Engineer: The target is the LRRNT domain-containing protein from Ditylum brightwellii: MTGSVPAEIYNIDFLLQLDLNDNLLTGTIATEIGDVRYLQFVQIENNKFTGTVPTEMGNLVFMSVFDAFSNELTGSMPQEVCNLRNQFPDDPVNLLEKLTVDCNTTAIFQVNCPVPDCCTSCG

The starting minibinder is: MSEEEREREERELEESVRRIVEAIARYFREDNGNPGVRYEMEFDEEEDVLEVVFYFEDGSTIILVPAPDPPPVRR

Analyst: All structures and binding effects here are computed, not measured, and may be mistaken.

Engineer: Trial 1 is V65I/D69N/P70E. Binder V65 pairs its strand backbone with target L16 and Q17. In the following loop, D69 grazes target F14, and P70 rests on target F14 and Y38. Is affinity likely to rise or fall?

Analyst: Likely neither; predicted affinity holds, and the start remains the running best. I65 keeps the pairing, and E70 adds a hydrogen bond to target Y38 without evident benefit.

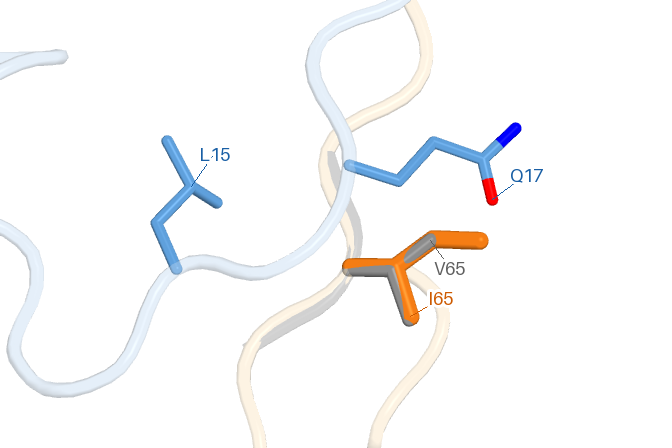
V65I beside target L15 and Q17, with the old side chain gray, the new one orange and target residues blue. These views use one predicted model apiece and draw its polar contacts as dashes; the description keeps to bonds found in a majority of the models.

Engineer: Trial 2 is I24M/F28V/S60N/P70I. On the binder's helix, I24 touches target E8 and I9, and F28 covers target M1 and P6. Binder S60 hydrogen-bonds to target M1 and N23. Is it worth pursuing?

Analyst: No, it is predicted to bind far worse. M24 and V28 lose nearly all contact, N60 makes neither hydrogen bond, and I70 leaves target F14. Poorer hydrophobic packing and lost bonds probably both contribute.

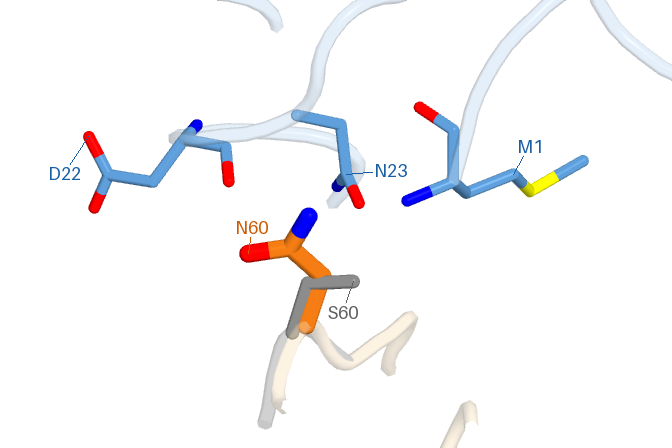
S60N with target M1, D22 and N23.

Engineer: Does trial 3, V17Y/V49I/D58G/I63R, improve binding? Binder V17 and V49 skim target I12 and L16, respectively. Loop residue D58 hydrogen-bonds to the target's M1 backbone, and I63 pairs with target D19.

Analyst: No, predicted binding falls sharply. R63 gains a salt bridge to target D19 and a hydrogen bond to target Q17, but G58 loses its contact and binder P66 loses its packing. Those losses may outweigh the new polar contacts.

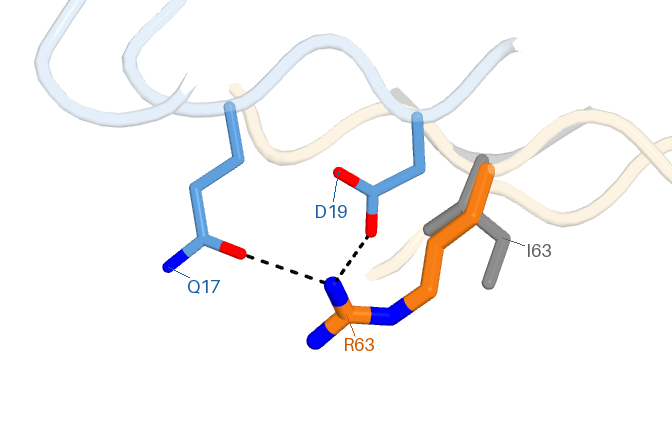
I63R with target Q17 and D19.

Engineer: Trial 4 is N32K/I63S/L64F. Binder N32 hydrogen-bonds to the target's T2 backbone, while strand residues I63 and L64 touch target D19 and I9, respectively. What's the outcome?

Analyst: A large predicted reduction. No reliable bound arrangement emerges, so contacts cannot explain it. Phenylalanine might crowd the space beside target I9.

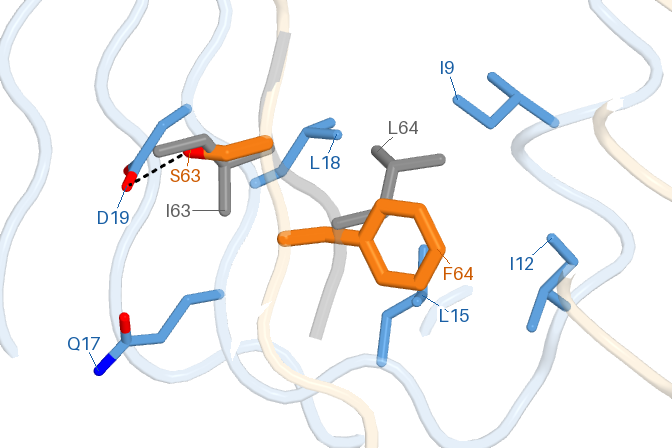
L64F/I63S with target I9, I12, L18 and D19.

Engineer: Trial 5 is Y27F/V65I/P66A. Binder Y27, on the helix, hydrogen-bonds to target S4 and lies against target P6. At the strand's end, P66 touches target I12 and L15. Does this beat the running best?

Analyst: No, they are predicted to be on par, so nothing carries forward. F27 keeps the ring packing, while A66 makes only faint contact. Binder N32 gains a bond to the target's S4 backbone, perhaps offsetting the lost hydroxyl.

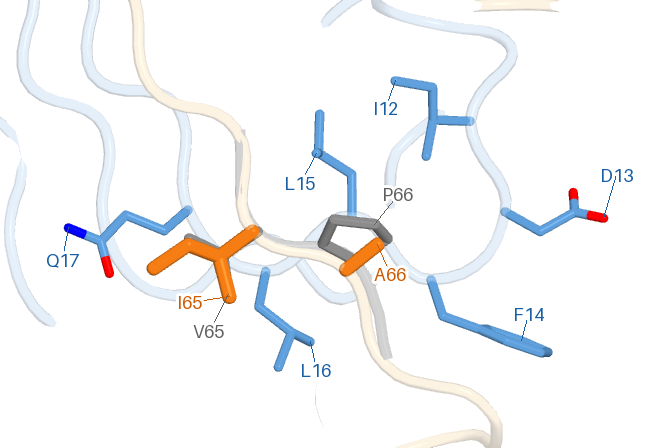
V65I/P66A with target I12 through Q17.

Engineer: How does trial 6, N32T/I62Q/D69W, alter recognition? Binder N32 bonds to target T2, strand residue I62 sits against target L20, and D69 brushes target F14.

Analyst: Predicted recognition worsens greatly, with no dependable model of the complex. Polar glutamine may suit the target's leucine poorly, but no replacement is isolated.

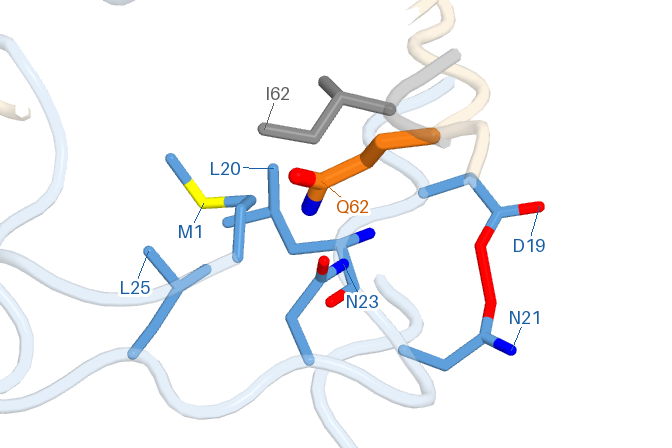
I62Q, with the variant laid onto the earlier design's pose, near target M1, L20, N23 and L25.

Engineer: Trial 7 is V49M/D58L/V65T/V73I. Binder D58 bonds to target M1, V49 and V65 lie by target L16, and tail residue V73 touches target F62. Should affinity rise or fall?

Analyst: It is expected to fall. T65 adds a bond to the target's Q17 backbone, and M49 and I73 change little. L58 loses target M1, a plausible cause, since leucine's side chain cannot hydrogen-bond.

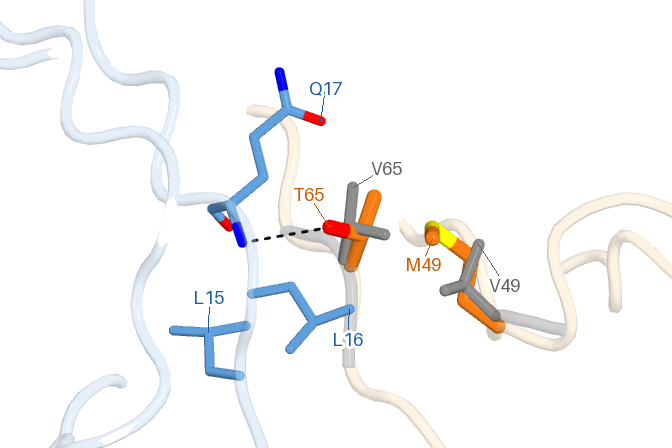
V65T/V49M with target L15, L16 and Q17.

Engineer: Is trial 8, F56W/I63P/P71K, worth pursuing? Binder F56 touches target M1 from the second strand, I63 pairs with target D19, and loop residue P71 rests on target L16 and Y38.

Analyst: No, computed binding is far worse, and the binder's placement is uncertain. Proline lacks a backbone amide hydrogen, so P63 could disrupt strand pairing, though the other replacements may also hurt.

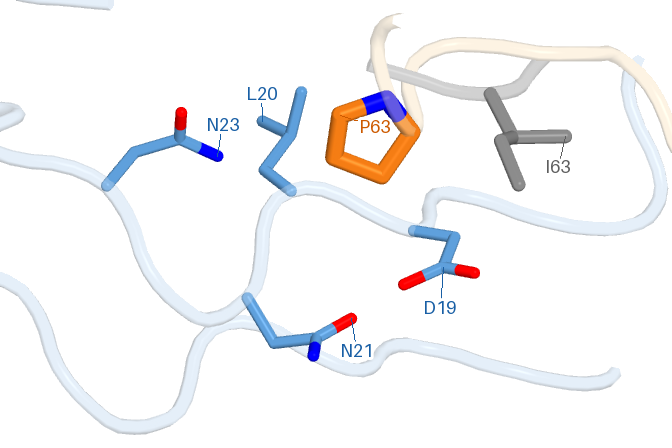
I63P with target D19, L20, N21 and N23.

Engineer: Trial 9 is Y27F/A67S/P70E/P71E. Binder A67 pairs with the target's F14 backbone, and the two prolines together cover target F14, L16 and Y38. Does binding go up?

Analyst: No, it is predicted to drop. S67 keeps its contacts, but E70 touches only target F14, and E71 disengages. Y27F and P70E both appear in neutral trials, so suspicion falls on P71E, which puts charge beside a hydrophobic patch.

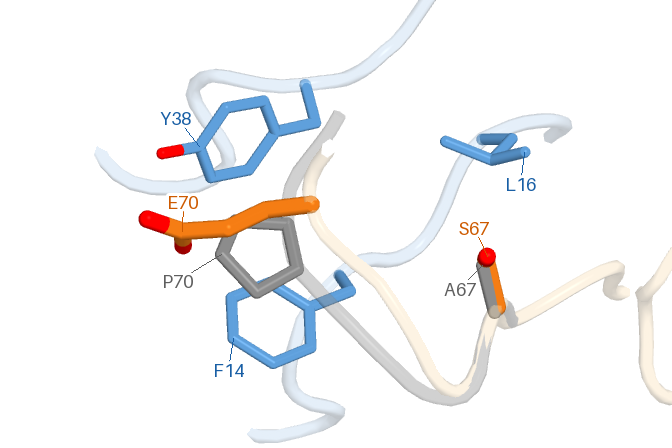
A67S/P70E with target F14, L16 and Y38.

Engineer: What's the outcome of trial 10, Y27F/N34Q/P66A? Binder N34, in the loop after the helix, scarcely reaches target M1. Y27 contacts target S4 and P6, and P66 contacts target I12 and L15.

Analyst: A predicted improvement, and all three replacements enter the running best. Q34 settles against target M1, binder N32 shifts its bond from target T2 to S4, and binder L64 gains target L18. Trial 5 shares Y27F/P66A without a gain, so glutamine's longer reach is the likeliest explanation.

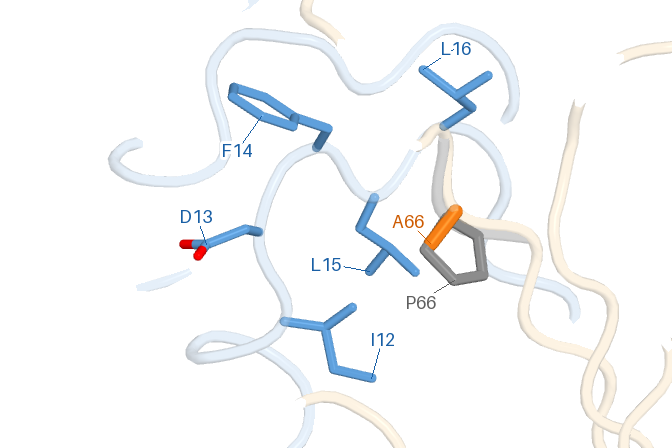
P66A with target I12 through L16.

Engineer: Trial 11 is F28L/I63T/R74P. Binder F28 covers target M1 and P6, and I63 meets target D19. Tail residue R74 touches target F88 and L95 and forms a salt bridge with target D91. Is this the better binder?

Analyst: No, it is predicted to be poorer. L28 and T63 keep their partners, P74 moves to target F62, V93 and N94, and binder Q34 trades target M1 for T2. The lost aromatic ring or salt bridge could be responsible.

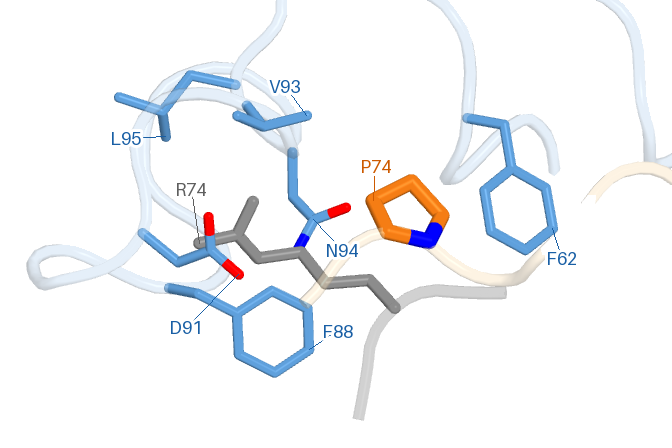
R74P with target F62, F88, D91, V93, N94 and L95.

Engineer: Trial 12 is F27L/D58N/V65M/A67Y. Binder F27 lies on target P6, D58 bonds to target M1, and V65 and A67 pair with the target's backbone. How does recognition change?

Analyst: It is modelled as far worse. The pairing survives and Y67 hydrogen-bonds to target Q40, but N58 only grazes target M1. Even this close substitute loses aspartate's bond, which may explain part of the drop.

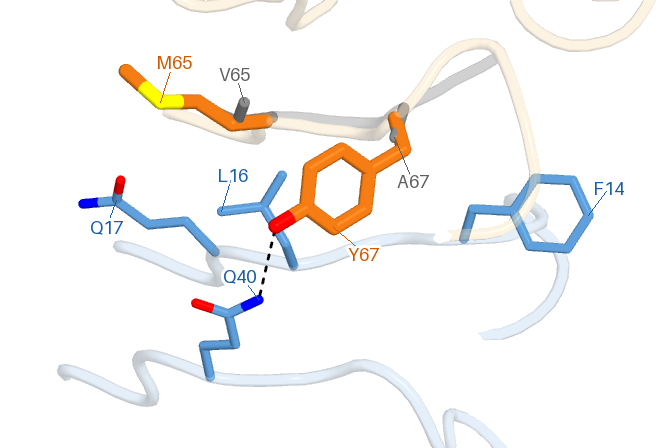
V65M/A67Y with target F14, L16, Q17 and Q40.

Engineer: Is trial 13, F27Q/N32A/F56L/D69Y, likely to gain or lose affinity? Binder F27 touches target P6, N32 holds target G3 and S4, F56 meets target M1, and D69 skims target F14.

Analyst: It is predicted to lose affinity. Q27, L56 and Y69 keep their partners, but A32 loses the hydrogen bond and binder Q34 slips off target M1. The hold on the target's N-terminus probably loosens.

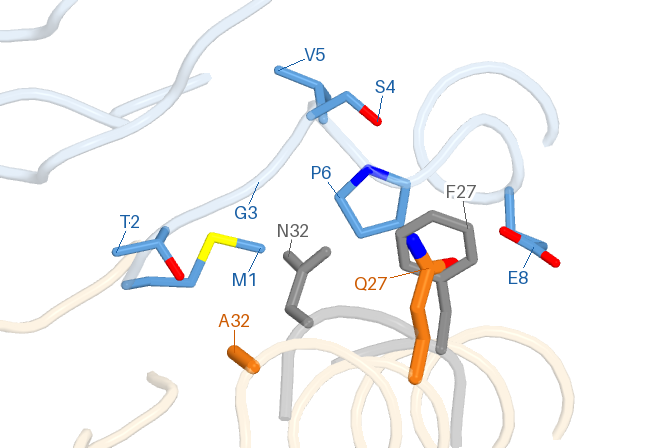
F27Q/N32A with target M1 through P6 and E8.

Engineer: Trial 14 is L13Y/D69N/P70E/R74P. Binder L13, on the helix, has no lasting contact. D69 and P70 lie by target F14, and R74 meets target F88, D91 and L95. Is it worth pursuing?

Analyst: Yes, it is predicted to bind better and becomes the running best. Y13 hydrogen-bonds to the target's D13 backbone, E70 bonds to target Y38, and P74 rests on target F62 and L95. The other three replacements appear earlier without a gain, which suggests tyrosine's new bond helps but does not isolate it.

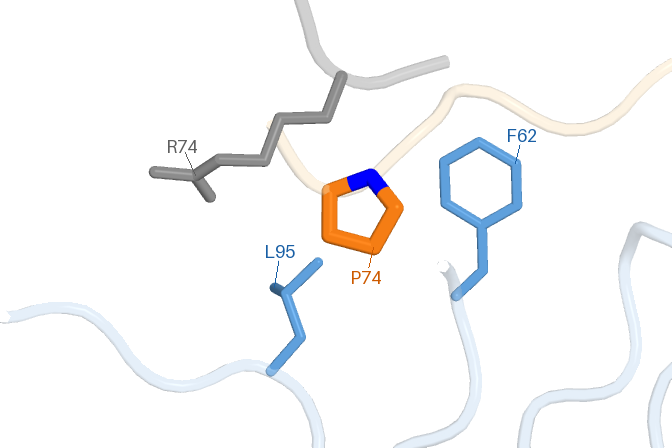
R74P with target F62 and L95, the old binder laid onto the new pose.

Engineer: Does trial 15, Q34K/F56Y/D58S/P71A, strengthen binding? Binder Q34, F56 and D58 all contact target M1, while P71 covers target F14, L16 and Y38.

Analyst: No, predicted binding is far weaker. Y56 stays on target M1, but K34 turns to target T2, S58 lets go and A71 hardly reaches target F14. Binder S60 and E70 each lose a hydrogen bond. Two separate patches seem to weaken together.

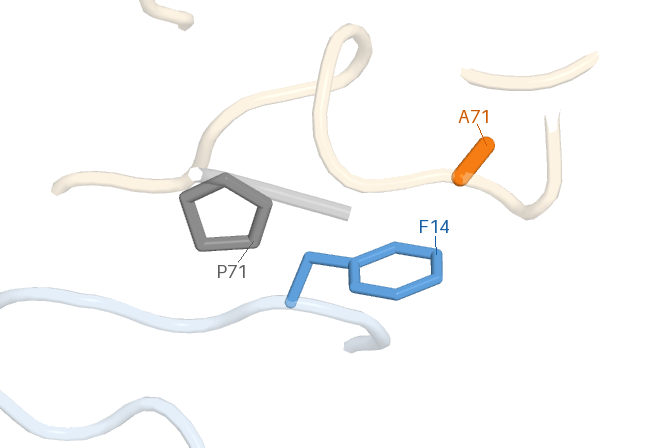
P71A with target F14, the old binder laid onto the new pose.

Engineer: Trial 16 is E7R/I63T/V73I. Binder E7, on the helix, has no stable contact, I63 pairs with target D19, and V73 touches target F62. What's the outcome?

Analyst: No meaningful predicted shift, so the running best stands. The contacts persist, probably because threonine and isoleucine preserve the beta-branched shapes. That makes I63T a less likely culprit in trial 11.

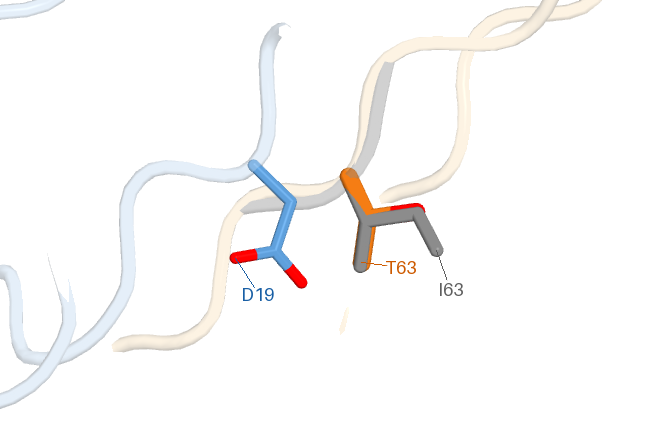
I63T with target D19.

Engineer: Trial 17 is I24Y/F28L/F56V. Binder I24 touches target P6, E8 and I9, and both phenylalanines press against target M1. Does it outperform the running best?

Analyst: No, it is a poorer binder in the predictions. Y24 gains a bond to the target's S4 backbone, while binder N32 loses its own. L28 and V56 only brush target M1, and are probably too small to enclose it.

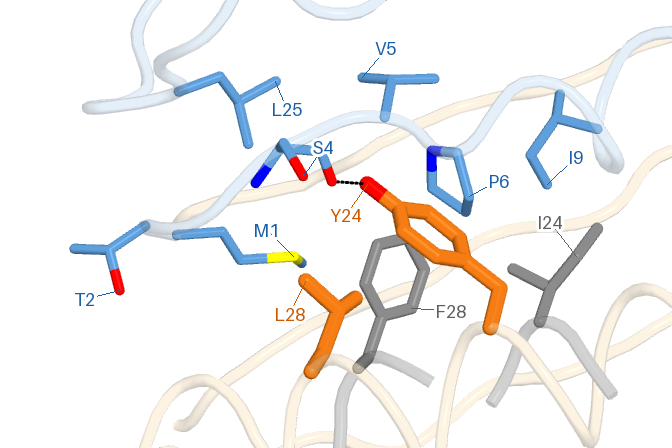
I24Y/F28L with target M1, S4, V5, P6 and I9.

Engineer: How does trial 18, F27H/V65I/P71E, affect recognition? Binder F27 rests on target P6, V65 on target Q17, and P71 on target F14, L16 and Y38.

Analyst: Predicted recognition worsens. H27 adds a bond to target E8 and I65 keeps the pairing, but E71 retains only target Y38, and neighbouring E70 loses its hydrogen bond. Proline may both supply packing and shape this loop.

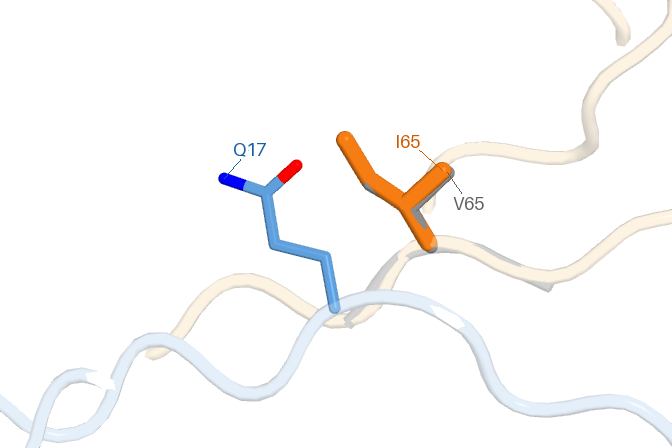
V65I with target Q17.

Engineer: Which design is best overall?

Analyst: The trial 14 design, carrying L13Y/Y27F/N34Q/P66A/D69N/P70E/R74P, is predicted to bind far better than the start: MSEEEREREEREYEESVRRIVEAIARFFREDNGQPGVRYEMEFDEEEDVLEVVFYFEDGSTIILVAAPNEPPVPR

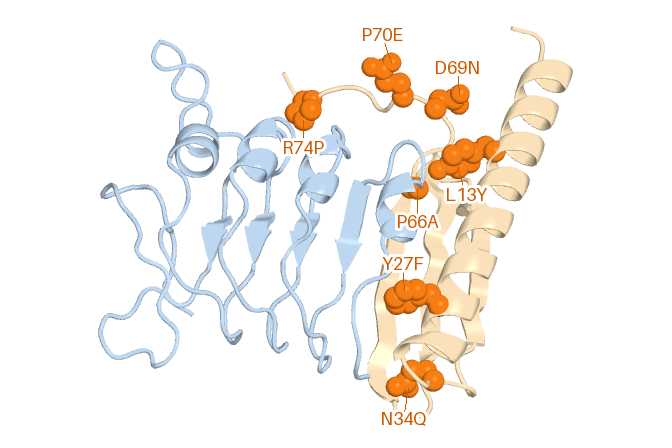
The final complex, with the target pale blue, the binder pale orange and side chains that differ from the start as orange spheres.

Engineer: What does this target want from a binder?

Analyst: The predictions favor backbone pairing from binder positions 63, 65 and 67 to target D19, Q17, L16 and F14. Beta-branched residues suit 63 and 65, while hydrophobic I62 and L64 face target L20, I9 and L18. On the helix, aliphatic I20 and I24 and a phenylalanine or tyrosine at 27 cover the target between P6 and I12.

They also favor enclosing target M1 with binder F28, F56 and Q34, while N32, D58 and S60 hydrogen-bond to the nearby target backbone. Binder P71 suits the patch of target F14, L16 and Y38, and binder Y13 adds a bond to target D13.

Every variant replacing binder F28, N32, F56, D58 or P71 is predicted to bind worse, though always alongside other replacements. The predictions therefore discourage shrinking or enlarging those rings, removing those hydrogen bonds, placing charge at 71 or putting proline mid-strand, even when a variant gains a polar contact elsewhere.